# Editing a minibinder against a putative mannitol dehydrogenase

The target is a putative mannitol dehydrogenase from Gammaproteobacteria.

Target sequence: MLYGNIEQLTLLPYVNNLIKKLIIEAVKIAEDQPAGRYRLSFPESFLMISEGETHSSLNRKAELHKKYIDVQILLSGYEEIGYSNKIDTRIKELEHLPDDIMFPECVANEQFVTLNPGDFALFYPNQIHRPLCTRGKPTPVKKAIVKIPATAFSEFSSPC

Starting binder sequence: SPQAFSEKEDARFMARQARQFGQRFPGQPDDYEELMRLLREYKKSKGSEEAKRPFIEKISQFQ

All structures and binding effects described here are computed predictions, not measurements.

## Trial 1: F5L+R19Y

The binder edits F5L+R19Y are predicted to diminish binding sharply, so the starting design remains the parent, the best design so far. In the parent, loop residue F5 lies against target R37, Y38 and R39, while R19 in helix 1 forms a salt bridge with target D99. The variant cannot be placed reliably on the target. Leucine lacks the flat ring and tyrosine lacks the positive charge, and either loss could contribute.

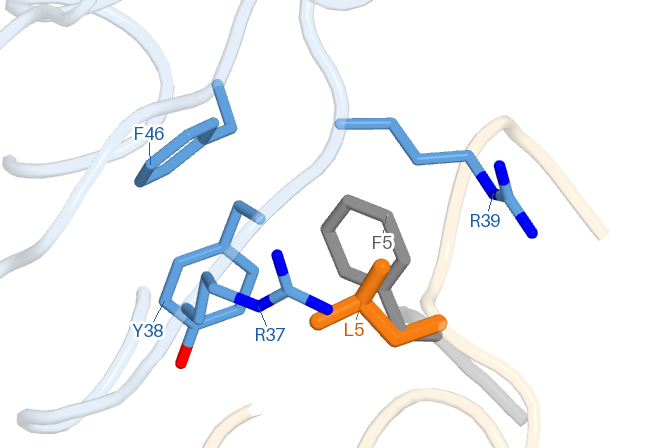
F5L near target R37, Y38, R39 and F46, with the variant laid onto the parent's pose, the old side chain in gray, the new one in orange and target residues in blue. In every panel, a dashed line is a polar contact in that particular model; the text counts only contacts that most of the models share.

## Trial 2: A4E+Q63R

A4E+Q63R ranks worse than the parent and is discarded. Binder A4 only grazes target R39, and Q63, the binder's last residue, sits loosely by target M48, S50, R60, L132 and I145. With both positions charged, the model finds no dependable binding arrangement, so the contacts cannot show which edit is responsible.

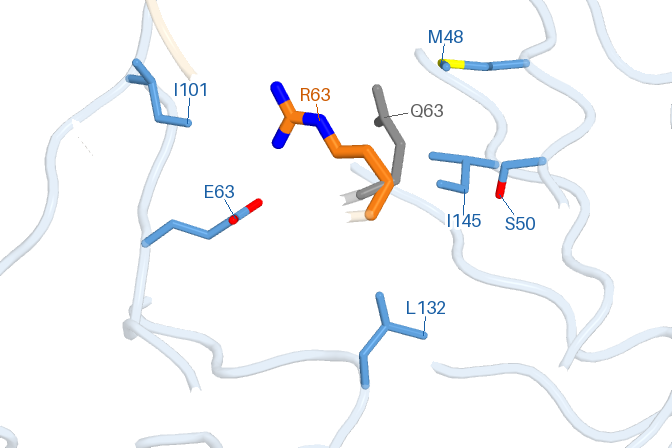
Q63R with target M48, S50, E63, I101, L132 and I145.

## Trial 3: R19N+F62Q

R19N+F62Q is predicted to be neutral, and the parent is retained. Binder N19 still rests against target D99 but cannot form the arginine's salt bridge. In helix 3, Q62 gives up the faint contact that F62 makes with target R60. Unless the edits offset each other, neither the salt bridge nor the ring at position 62 appears to contribute much.

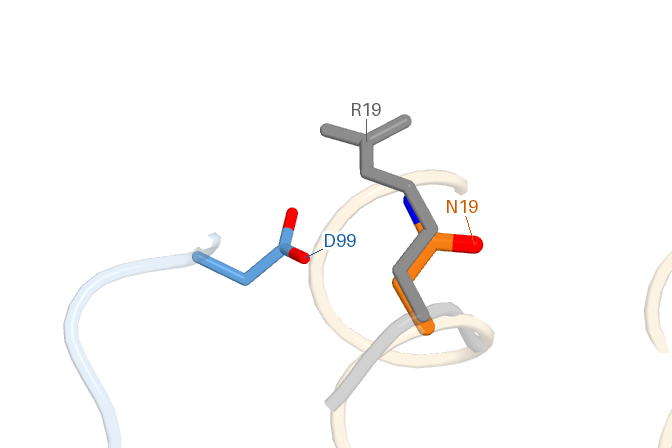
R19N beside target D99.

## Trial 4: I56F+E57K

With I56F+E57K, the modelled interaction gets stronger, and this variant becomes the parent. Both edits lie in helix 3. Binder I56 merely brushes target A35 and G36, whereas F56 packs against G36 and R37. E57 has no lasting target contact, and K57 only just reaches target E51. Nearby, binder S60 gains a hydrogen bond to the backbone of E51.

Glycine leaves the backbone exposed, so target G36 plausibly offers a good seat for a flat ring. Lysine may also suit the surroundings of E51 better than glutamate does. The trial does not separate these contributions.

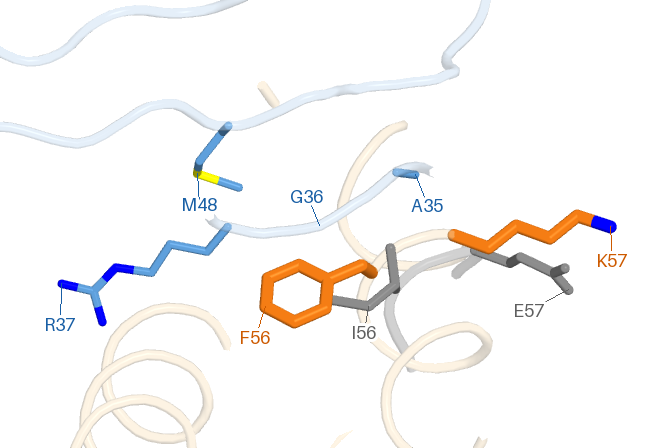
I56F+E57K with target A35, G36, R37 and M48.

## Trial 5: F5I

F5I is expected to hurt binding and is not kept. In the current parent, F5 spans target R37, Y38, R39 and F46, but I5 retains only a glancing contact with R39. The effect spreads along the loop: binder Q3 loses its packing on target I29 and Y38 and its backbone hydrogen bond with R39. Hydrophobicity alone seems insufficient at position 5, where the broad ring may also hold the neighboring backbone against the target.

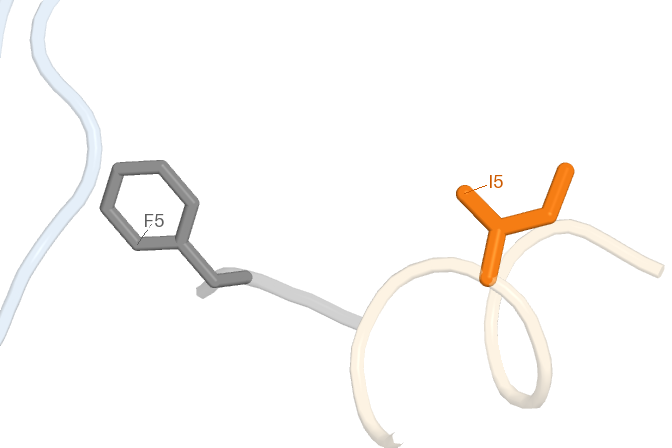
F5I, with the parent binder laid onto the variant's pose.

## Trial 6: F13L+F62H

F13L+F62H is predicted to be deleterious, so the parent stands. F13, in binder helix 1, contacts target R37, F46 and M48, all on strands. The smaller L13 reaches only R37, and H62 loses the marginal contact with target R60. Elsewhere, binder Q3 leaves target Y38, binder R16 approaches the like charge of target K67, and binder Q23 gains a backbone hydrogen bond to target K61.

Since trial 3 tolerates the removal of F62, reduced hydrophobic packing at position 13 is the likelier cause, although it is not tested alone.

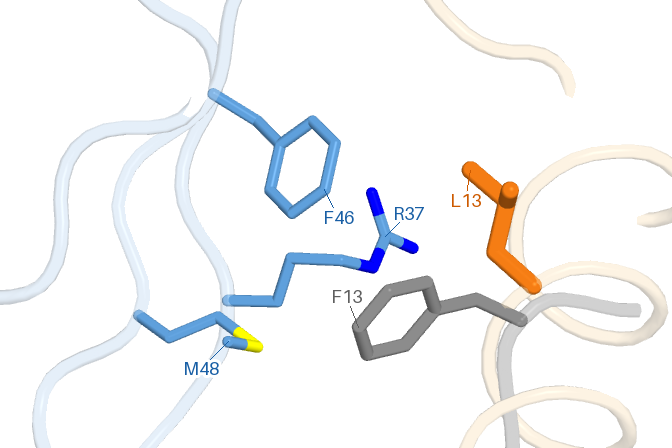
F13L with target R37, F46 and M48.

## Trial 7: Q23R

Q23R ranks about level with the parent and is not adopted. In helix 1, binder Q23 hydrogen-bonds to target D99 and lies against F103. Arginine replaces these contacts with hydrogen bonds to the backbone of target P98 and I101. Its long side chain is well suited to reaching backbone carbonyls, and the new contacts appear roughly to compensate for the old.

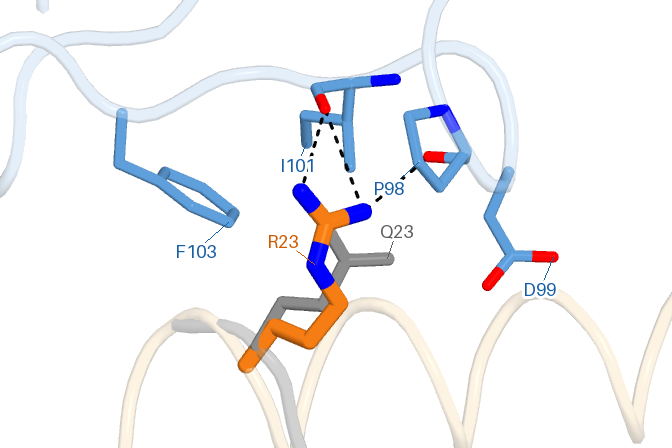
Q23R with target P98, D99, I101 and F103.

## Trial 8: P2I+Q23L

The modelled interaction gets weaker with P2I+Q23L, and both edits are dropped. Binder P2 scarcely meets target R39, whereas I2 packs against target Q33 and Y38. Its neighbor Q3, however, shifts its packing from target I29 and Y38 to R39. Binder L23 keeps the contact with target F103 but cannot hydrogen-bond to D99. The cost may come from the rearranged loop, the loss of polar bonding at position 23, or both.

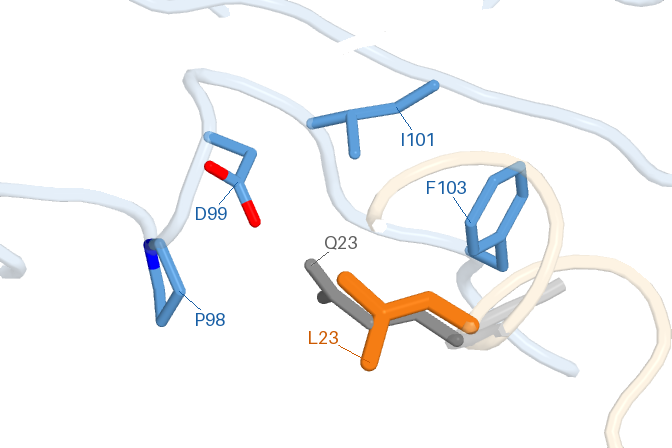
Q23L with target P98, D99, I101 and F103.

## Trial 9: Q3Y

Q3Y is predicted to boost binding and joins I56F+E57K in the parent. This binder loop position keeps the same partners, packing against target I29 and Y38 and forming a backbone-to-backbone hydrogen bond with R39. The identity of the contacts therefore does not explain the gain. One reasonable inference is that an aromatic ring covers the largely nonpolar surface of I29 and Y38 better than a flexible amide does.

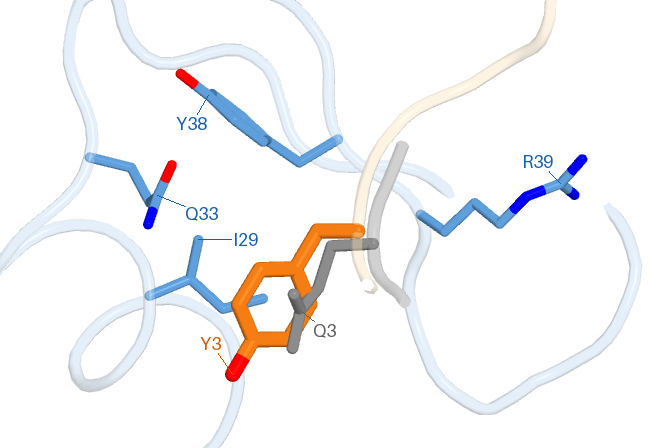
Q3Y with target I29, Q33, Y38 and R39.

## Trial 10: F5E

F5E ranks worse than the new parent and is rejected. Binder E5 touches target R39 but gives up the ring's contacts with R37, Y38 and F46. The salt bridges from binder E9 to target R39 and from binder D10 to target R37 also disappear, as does the packing of binder R24 on target K61. A carboxylate might seem a natural partner for these arginines, but here charge apparently cannot replace the ring's broad contact surface.

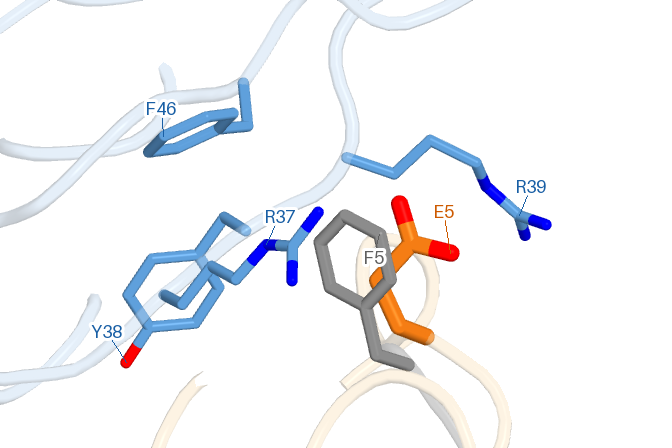
F5E with target R37, Y38, R39 and F46.

## Trial 11: F5Q+R19N

F5Q+R19N is predicted to be strongly deleterious, leaving the parent unchanged. Of the ring's target partners, binder Q5 keeps only R39, while N19 stays against target D99 without a salt bridge. Binder A4 loses its backbone hydrogen bond to target R39, and binder D10 loses its salt bridge with R37, although binder F56 gains contact with target A35.

The tolerance of R19N in trial 3 points toward F5Q. Still, the salt bridge at position 19 could matter more once the loop is loosened.

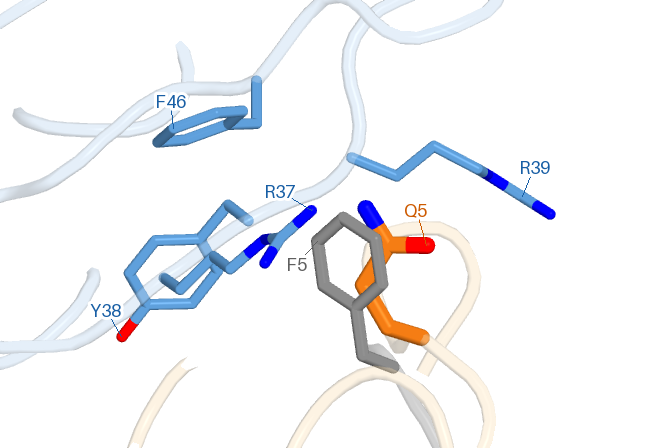
F5Q with target R37, Y38, R39 and F46.

## Trial 12: F5N

F5N is expected to hurt binding and is set aside. Binder N5 forms a hydrogen bond to the backbone of target R37 in place of all the ring's packing, and the salt bridge from binder D10 to R37 is again lost. New contacts elsewhere, from binder F56 to target A35 and from the backbone of binder Q63 to target R60, do not make up the difference. Aliphatic, acidic and amide replacements all fall short, which suggests that the ring's size and shape are what matter.

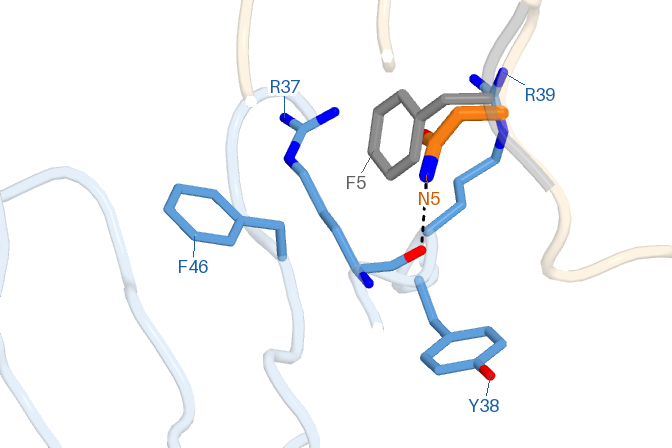
F5N with target R37, Y38, R39 and F46.

## Trial 13: F13I+R53S

F13I+R53S ranks far worse, and the parent is kept. The edits remove the binder ring that meets target R37, F46 and M48, along with a helix 3 arginine that lies against target P34 and hydrogen-bonds to the backbone of A35. No reliable complex emerges for the variant. The result agrees with trial 6 in suggesting that an aliphatic residue substitutes poorly for F13, but R53S may share the responsibility.

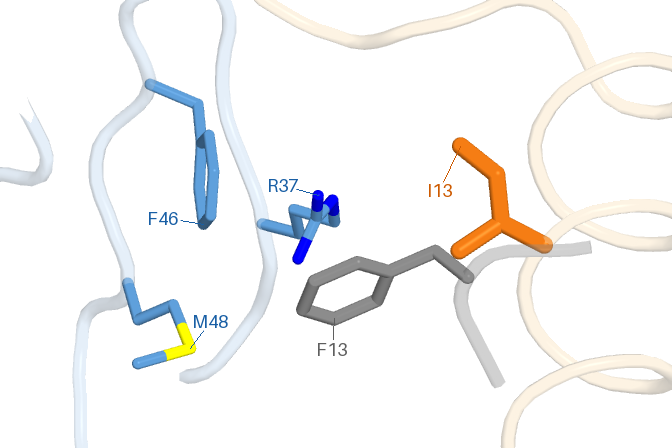
F13I with target R37, F46 and M48.

## Trial 14: Q20E

Q20E is predicted to diminish binding and is not carried forward. In helix 1, binder Q20 hydrogen-bonds to the backbone of target D99 and rests on I101. E20 keeps only the I101 contact. Binder R19 also loses its packing on target D99, and binder Q23 loses its hydrogen bond to that residue. Glutamate has nearly the shape of glutamine, so repulsion between its negative charge and this acidic target loop is a plausible explanation.

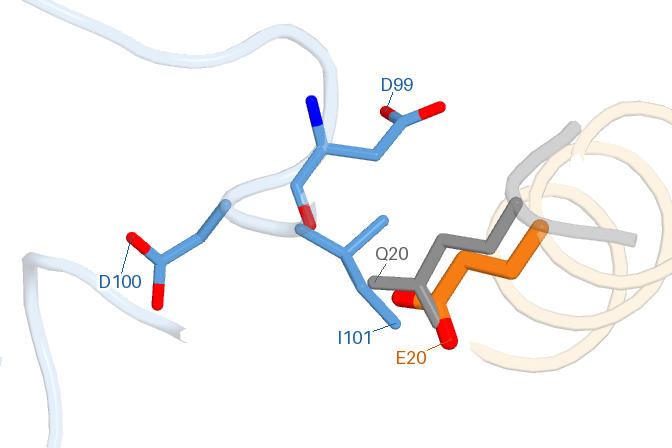
Q20E with target D99, D100 and I101.

## Trial 15: R16Q+Q20I

R16Q+Q20I is predicted to be beneficial, and both edits enter the parent. Binder Q16 lies against target D99, as R16 does. I20 gives up the hydrogen bond to the target backbone but packs against both D99 and I101. Elsewhere, binder Q63 gains a backbone hydrogen bond to target R60, while binder R24 loses its packing on target K61.

Isoleucine may be a better nonpolar partner for target I101, though neither edit can be credited alone. The hydrogen bond at position 20 appears dispensable, which supports charge as the problem in trial 14.

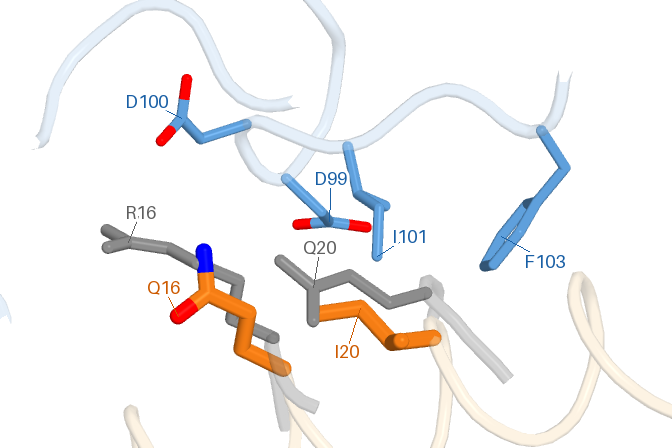
R16Q+Q20I with target D99, D100, I101 and F103.

## Trial 16: A4S

A4S leaves the modelled interaction essentially unchanged, so the parent keeps alanine. Both residues form a hydrogen bond from the binder's loop backbone to target R39. That bond does not involve the side chain at position 4, which may explain why a small added hydroxyl makes little difference.

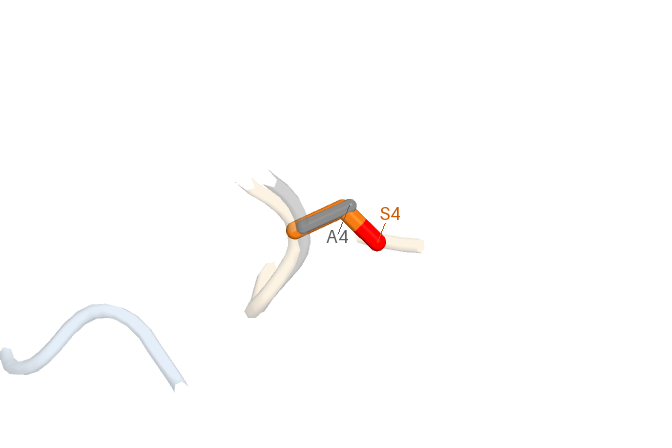
The binder edit A4S in close-up.

## Trial 17: K57R+Q61K

K57R+Q61K is predicted to be neutral and is not adopted. Neither lysine nor arginine at binder position 57 holds a steady contact with the target, and both glutamine and lysine at binder position 61 only skim target E51 and G52. These helix 3 positions seem too peripheral for an added positive charge near E51 to help.

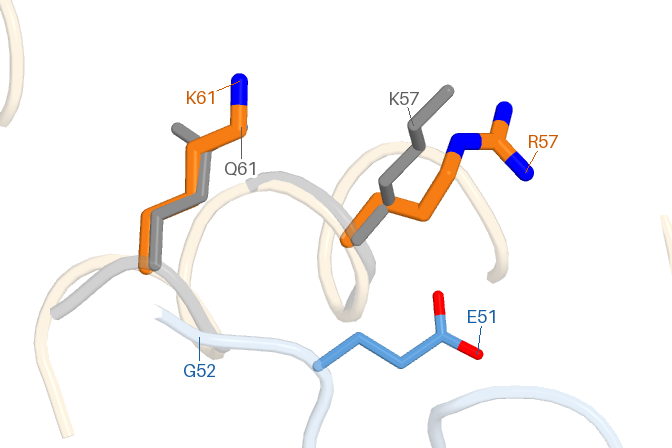
K57R+Q61K with target E51 and G52.

## The resulting design

The best design carries Q3Y+R16Q+Q20I+I56F+E57K. It ranks far better than the starting binder, and its interface is predicted with confidence.

Final binder sequence: SPYAFSEKEDARFMAQQARIFGQRFPGQPDDYEELMRLLREYKKSKGSEEAKRPFFKKISQFQ

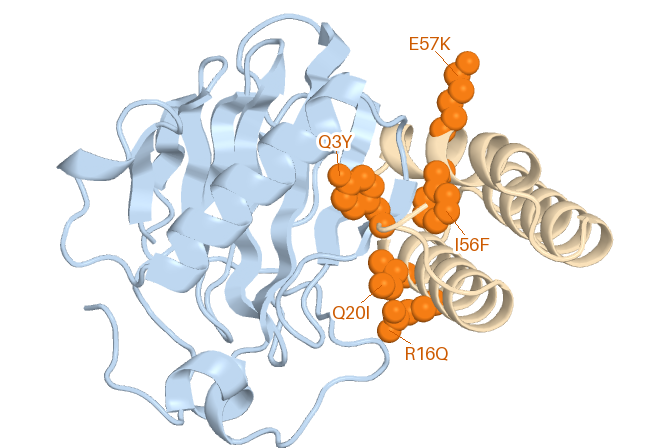
The whole final complex, with the target in pale blue, the binder in pale orange and the side chains that differ from the start as orange spheres.

## What this target wants from a binder

The predictions chiefly favor aromatic side chains around the target strand from G36 to R39. Binder F5, against target R37, Y38, R39 and F46, has the firmest support, and Y3, against target I29 and Y38, improves on glutamine in a single edit. Paired edits also favor binder F13 against target R37, F46 and M48, and binder F56 against target G36 and R37. Polar contacts accompany this packing: target R39 hydrogen-bonds to the binder backbone at positions 3 and 4 and forms a salt bridge with binder E9, while binder S60 bonds to the backbone of target E51.

Along the target loop containing D99, I101 and F103, the predictions favor hydrophobic I20 together with Q16 in the binder, and accept either glutamine or arginine as a hydrogen-bond donor at position 23. Binder positions 19, 57, 61 and 62 tolerate some polar substitutions, and position 4 accepts a small residue, alanine or serine.

The predictions argue against replacing binder F5 with an aliphatic or polar residue, probably against an aliphatic residue at position 13, and against a negative charge at position 20. The pairs A4E+Q63R and P2I+Q23L are also disfavored. Overall, they favor preserving and extending ring packing over adding charges merely because an opposite charge lies nearby.